# Side-chain recognition between a minibinder and adenylate kinase isoenzyme 1

The target is adenylate kinase isoenzyme 1 from Ecdysozoa: MKTIWIIGGPGCGKGTQCEKIIDKYGFFHISSGDLLREEVASGSSRGASLQELMSKGLFVPTDVVLDLIRERMEKAKKENATQTGFLIDGYPRELEQGLLFEKNVCPVDLILFFDVSNETLKSRLLGRAATAITQRADDNEETIKKRIEIFNVKNDQIVQHYKDKVVTINAEGTVDSVFTEVSKALDRLVAA

The starting design is a 64-residue minibinder: MSEKEKELEDLAEQLRKAHAELIELILEIWDFNYGEPTKSEKKRIREKRDKYESVARKVREAAQ

This is the structural model for those sequences.
Amino acid sequence: MKTIWIIGGPGCGKGTQCEKIIDKYGFFHISSGDLLREEVASGSSRGASLQELMSKGLFVPTDVVLDLIRERMEKAKKENATQTGFLIDGYPRELEQGLLFEKNVCPVDLILFFDVSNETLKSRLLGRAATAITQRADDNEETIKKRIEIFNVKNDQIVQHYKDKVVTINAEGTVDSVFTEVSKALDRLVAA
Amino acid sequence: MSEKEKELEDLAEQLRKAHAELIELILEIWDFNYGEPTKSEKKRIREKRDKYESVARKVREAAQ
């Protein structure tokens, strides 16, 4: 089984590509956001604790997110839900998280980095905000700029440390052209 | 169905929607933030939480 991390800035188009990867290759998709939503909705004591943290505007601890991912991977293996491997979406978001995943779960086999310019990320994120009633448009744009800056700093640390496992995908193009590049990397991975 | 039962069903649906909106906002902010939420984002969370709590109070009052 292979383990893949998908990384990229907010607005890079990861979701659409994840859907295509699952359809073509049969990887088991694990989204950190979906796991959090499911756990909060489950009524578990951990879900109640997460809801309390999130309602206060506190971030979810790394060990909780990692536990959720590990548990979902273990369940999928027990149920034979995939023979290809795992596609991890939304984790890691910084180098320390990647190191903890490899220490406590398994080695990563391939990292797909969806590379999009800061201007394209900003444009796509501003386009999404325009569908809502906007107050303080300056705050929304400044917030987006800060998100992109923080992403770049943390993402560069991941890419540099894992350079031999990272495949950089130019994600500026059409959905189909981007998926062609993704398919090249995945075809090499599964053939090996 | 009585008018009271329909009112309670309407309030229950409003409660589900308000809760979902709060959680989706928090997850959206978490997905896009690699650090703590901004002051503006915390304000948005508080506004959604206050809405959720307001609807929850209405449900409790209607159920008495």

The target site includes a hydrophobic group of Leu36, Val40, Met54, Phe59 and Val60. Polar Gln51 and Ser55 also belong to it, as do charged residues such as Arg37, Arg93, Asp138 and Arg147. None of these binders has been made or assayed, so all structures and outcomes are predictions.

Each candidate modifies the best design so far, called the incumbent. The first incumbent is the starting design, which cannot be placed reliably on the target.

## Candidate 1

Threonine 38 to serine alters the binder's loop, and serine 40 to glycine its second helix. Neither original residue has assignable contacts. Predicted affinity after these substitutions is essentially unchanged. Ser38 only grazes target Thr143, and Gly40 target Asp138. Neither is kept.

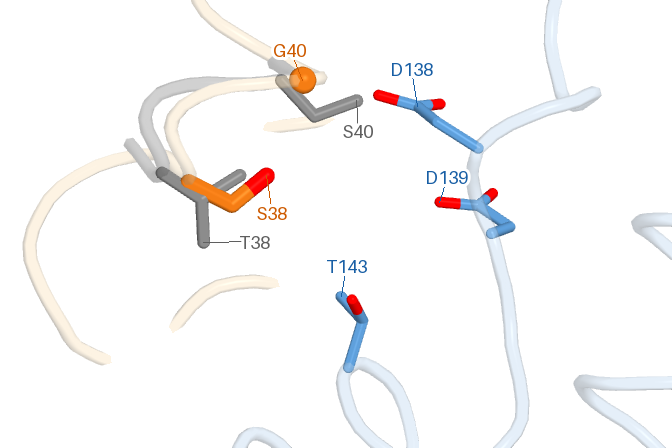
Threonine 38 to serine and serine 40 to glycine, with old side chains gray, new ones orange, and target Asp138, Asp139 and Thr143 blue. Throughout, dashed lines are the polar contacts of just the one model drawn; some don't hold up in repeat predictions, and the text doesn't count them.

## Candidate 2

When threonine 38 to serine enters the starting design alone, predicted affinity holds. The binding arrangement remains undefined, and the incumbent stays.

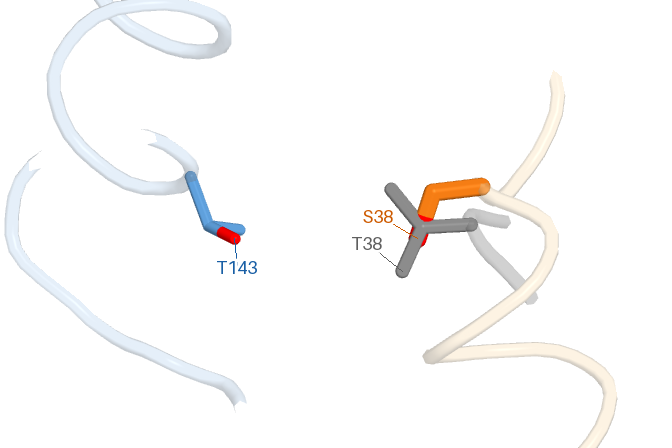
Threonine 38 to serine, with target Thr143.

## Candidate 3

Leucine 22 to tryptophan, in the first helix, renders the modelled binder no more or less sticky. The larger ring brings no dependable placement and is dropped.

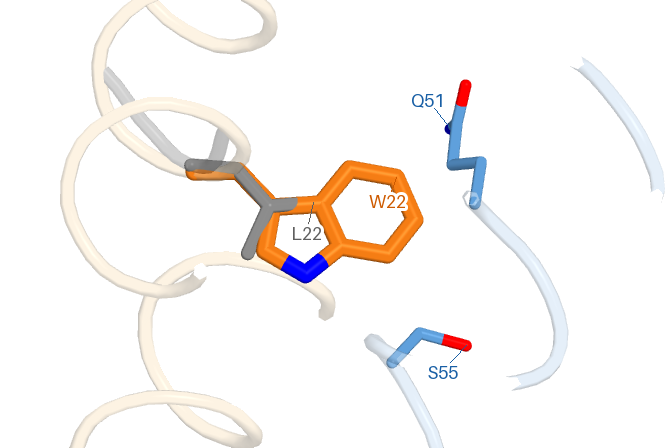
Leucine 22 to tryptophan, with target Gln51 and Ser55.

## Candidate 4

Isoleucine 26 to glutamine puts an amide on the first helix of the unplaced binder. In predicted binding, this candidate is superior to the incumbent and replaces it.

Gln26 lies against target Met54 and hydrogen-bonds to its backbone. This directional bond, which an isoleucine side chain cannot form, probably helps fix the helix in position.

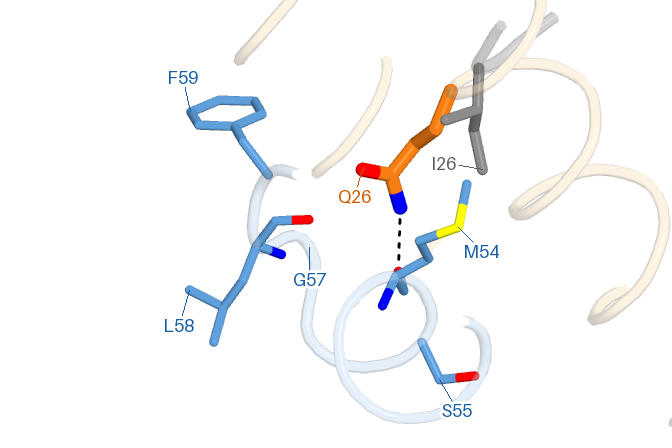
Isoleucine 26 to glutamine, with target Met54, Leu58 and Phe59.

## Candidate 5

Tryptophan 30 to methionine replaces a first-helix ring that contacts target Leu36, Val65 and Arg93. Computed affinity improves, and the substitution is kept.

Met30 retains a backbone hydrogen bond to target Arg93 and settles among target Leu36, Phe59 and Val60. Binder Gln26 and Ile29 now meet target Phe59 in place of binder Lys42, and Gln26 also bonds to the backbone of target Leu58. A slimmer, flexible side chain may let the helix seat better.

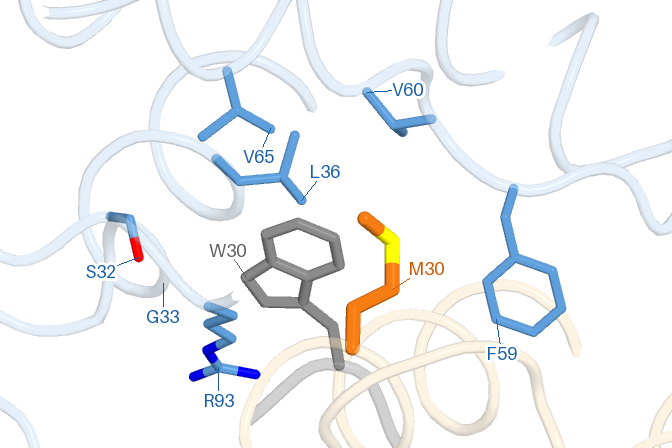
Tryptophan 30 to methionine, with target Leu36, Phe59, Val60, Val65 and Arg93.

## Candidate 6

Glutamate 36 to asparagine changes a loop residue that makes a backbone hydrogen bond to target Arg147. With this substitution in the binder, expected affinity holds, and the incumbent stays.

Asn36 merely brushes target Ile150 and Lys154. Binder His19 gains contact with target Gln51 while binder Asn33 and Tyr34 lose hydrogen bonds, changes that may cancel.

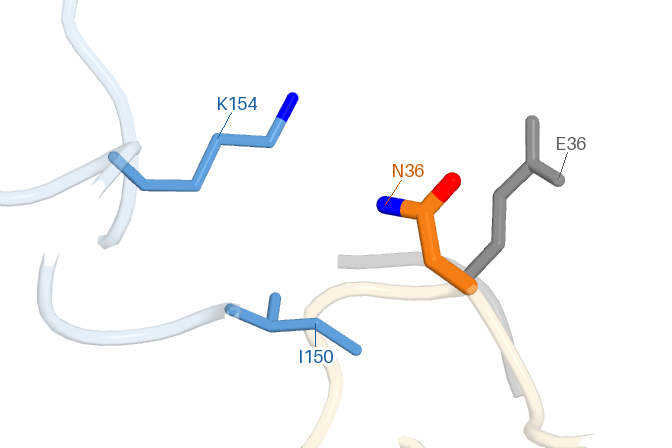
Glutamate 36 to asparagine, with target Ile150 and Lys154.

## Candidate 7

Leucine 27 to phenylalanine and glutamate 28 to aspartate come together in the first helix. Leu27 rests on target Leu36, Arg37 and Met54, while Glu28 skims Arg37. The pair renders the modelled binder stickier, and both are carried forward.

Phe27 keeps leucine's partners and adds target Val40, while Asp28 remains peripheral. Binder His19 gains contact with target Gln51, but binder Glu24 loses its salt bridge to target Arg37. Fuller hydrophobic coverage is a plausible reason for the gain, though neither substitution is isolated.

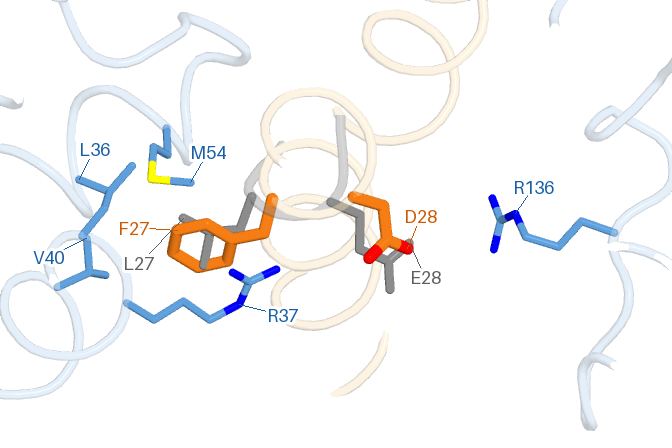
Leucine 27 to phenylalanine and glutamate 28 to aspartate, with target Leu36, Arg37, Val40, Met54 and Arg136.

## Candidate 8

Serine 40 to glycine removes a second-helix side chain that scarcely reaches target Thr143. In predicted binding, the candidate is on par with the incumbent and is not adopted.

Gly40 has no persistent partner, and binder Asp28 now meets target Arg136. The serine apparently contributes little here.

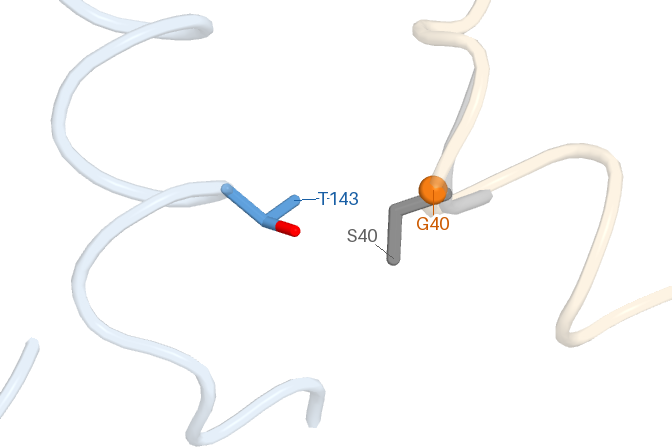
Serine 40 to glycine, with target Thr143.

## Candidate 9

Glutamate 41 to histidine replaces a second-helix residue that forms a salt bridge with target Arg147. Predicted affinity is reduced, so glutamate stays.

His41 makes only glancing contact with target Ala137 and Thr143. Losing the charge pair probably costs more than binder Phe32 recovers through its new contact with target Arg147.

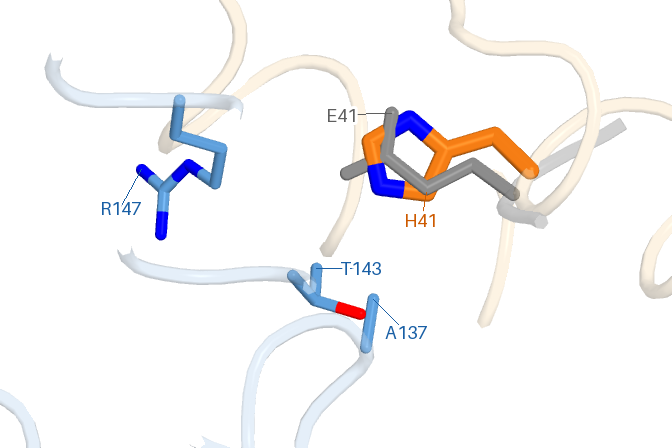
Glutamate 41 to histidine, with target Ala137, Thr143 and Arg147.

## Candidate 10

Leucine 22 to alanine accompanies phenylalanine 27 to leucine in the first helix. Leu22 lies against target Ser55, and Phe27 covers target Leu36, Arg37, Val40 and Met54. When both substitutions enter the binder, computed affinity falls sharply, and they are rejected.

The binder no longer has a reliable placement, plausibly because both side chains shrink. Earlier designs docked with Leu27, which hints that Leu22 matters, but the effects cannot be separated.

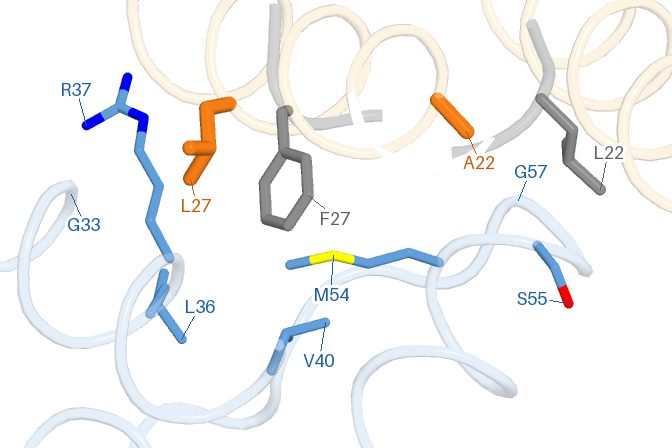
Leucine 22 to alanine and phenylalanine 27 to leucine, with target Leu36, Arg37, Val40, Met54 and Ser55.

## Candidate 11

Isoleucine 29 to alanine, in the first helix, and proline 37 to alanine, in the loop, change residues that both touch target Phe59. Together they render the modelled binder far less sticky, and neither is kept.

No well-defined complex remains. Lost packing around the target's ring, or a looser loop without proline, could be responsible.

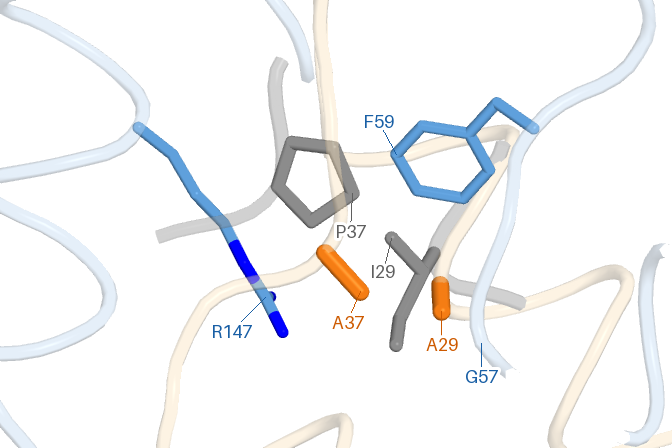
Isoleucine 29 to alanine and proline 37 to alanine, with target Gly57, Phe59 and Arg147.

## Candidate 12

Phenylalanine 27 to valine exchanges the ring lying over target Leu36, Arg37, Val40 and Met54 for a branched aliphatic group. In predicted binding, the candidate is far inferior to the incumbent, which stays.

Its placement becomes uncertain. Valine is hydrophobic but probably too short to span this patch, and it suits a helix less well than leucine or phenylalanine.

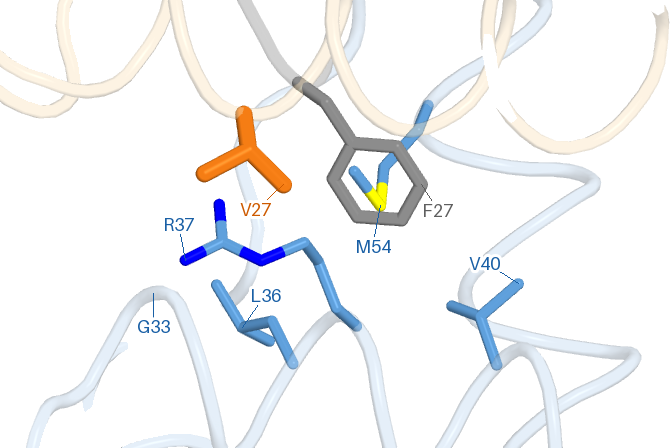
Phenylalanine 27 to valine, with target Leu36, Arg37, Val40 and Met54.

## Candidate 13

Histidine 19 to glutamine alters a first-helix residue that touches target Gln51 and hydrogen-bonds to target Ser55. Expected affinity improves, making this the incumbent.

Gln19 keeps the same interactions, so its own contacts do not explain the gain. A subtle reseating may contribute, since binder Ile23, Phe32 and Tyr52 gain contact with target Gln51, Arg147 and Ser55, respectively.

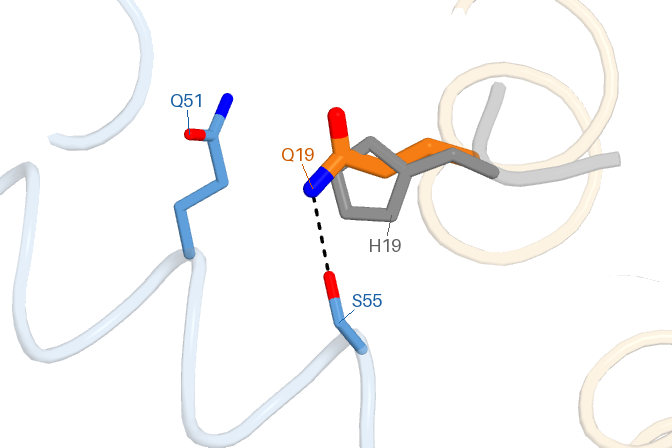
Histidine 19 to glutamine, with target Gln51 and Ser55.

## Candidate 14

Isoleucine 23 to phenylalanine, in the first helix, joins glutamate 36 to asparagine, in the loop. Ile23 contacts target Gln51 and Met54, while Glu36 now just grazes target Ile150. With both substitutions in the binder, predicted affinity rises, and both are retained.

Phe23 extends the contact to target Val40 and Ser55, and Asn36 hydrogen-bonds to target Glu94. Binder Asn33 gains a bond to the backbone of target Arg147, while binder Met30 loses its backbone bond to target Arg93. Because Asn36 alone was neutral in candidate 6, the broader ring is the likelier cause, although the surrounding sequence has since changed.

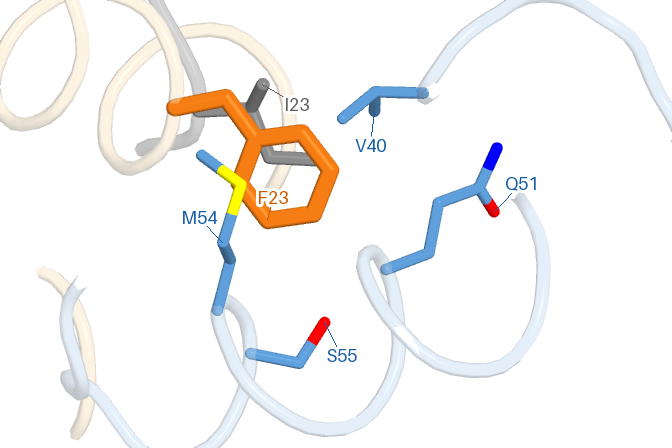
Isoleucine 23 to phenylalanine, with target Val40, Gln51, Met54 and Ser55.

## Candidate 15

Phenylalanine 27 to glutamine puts an amide where the ring meets target Leu36, Arg37, Val40 and Met54. It renders the modelled binder much less sticky and is discarded.

The binding arrangement is again unresolved. Glutamine has more reach than valine, but its polar tip presumably suits this largely nonpolar patch poorly.

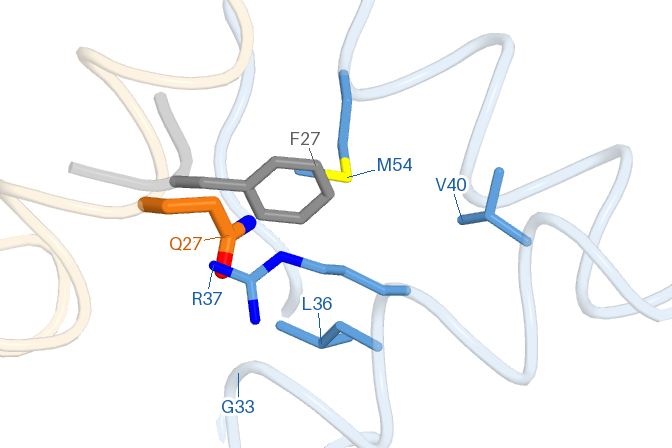
Phenylalanine 27 to glutamine, with target Leu36, Arg37, Val40 and Met54.

## Candidate 16

Phenylalanine 32 to lysine is paired with threonine 38 to serine. Phe32, late in the first helix, contacts target Pro10, Leu125, Arg147 and Ile148, while the loop's Thr38 rests against target Lys146 and Arg147. In predicted binding, the candidate is inferior to the incumbent, which stands.

Ser38 hydrogen-bonds to target Arg147, but Lys32 brings its positive charge near target Arg128, and binder Asn33 and Tyr34 lose bonds to the target backbone. Repulsion and lost packing are likely causes. Ser38 may also contribute, since its earlier neutral results came in the unplaced starting design.

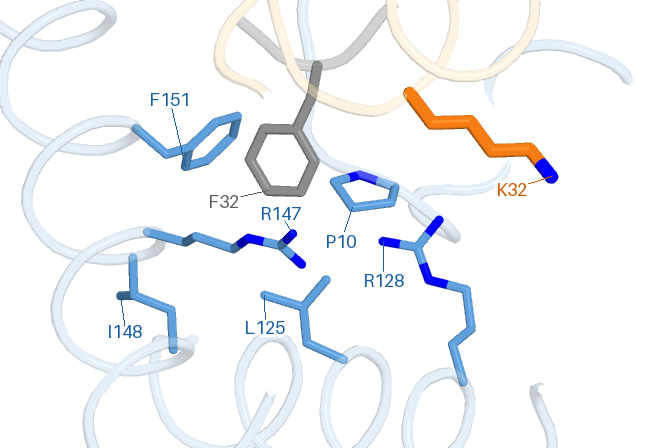
Phenylalanine 32 to lysine, with target Pro10, Leu125, Arg128, Arg147 and Ile148.

## The resulting design

Candidate 14 is the best overall, with a confidently modelled interface and far better predicted binding than the starting design.

Its sequence is: MSEKEKELEDLAEQLRKAQAELFELQFDIMDFNYGNPTKSEKKRIREKRDKYESVARKVREAAQ

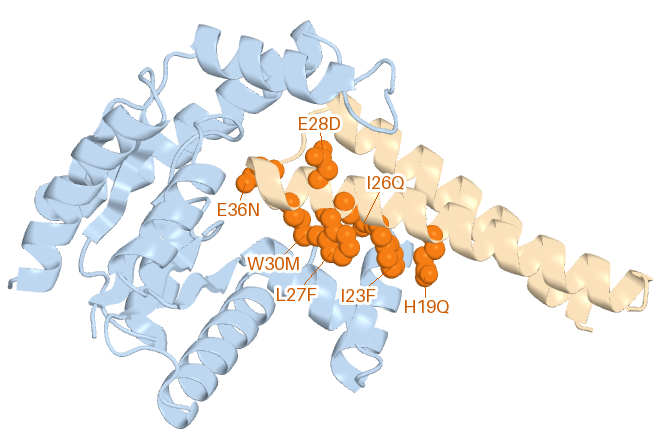
The final complex, with the target pale blue, the binder pale orange and side chains that differ from the start as orange spheres.

## What the target wants

The predictions favor a first helix that combines broad hydrophobic contact with well-placed amides. Binder position 27 calls for a large nonpolar side chain, and phenylalanine there, probably helped by another at 23, covers target Val40 and Met54. Flexible methionine is preferred to tryptophan at 30. Glutamine is favored at 26, where it bonds to the target backbone at Met54 and Leu58, and at 19, beside target Ser55.

The predictions also favor an acidic residue at binder position 41, opposite target Arg147. Paired substitutions give less direct support for keeping binder Leu22 and Phe32, along with Ile29 and Pro37 against target Phe59. The changes to avoid are a short or polar residue at 27, joint trimming of the packing residues, loss of the salt bridge at 41 and, probably, a positive charge at 32.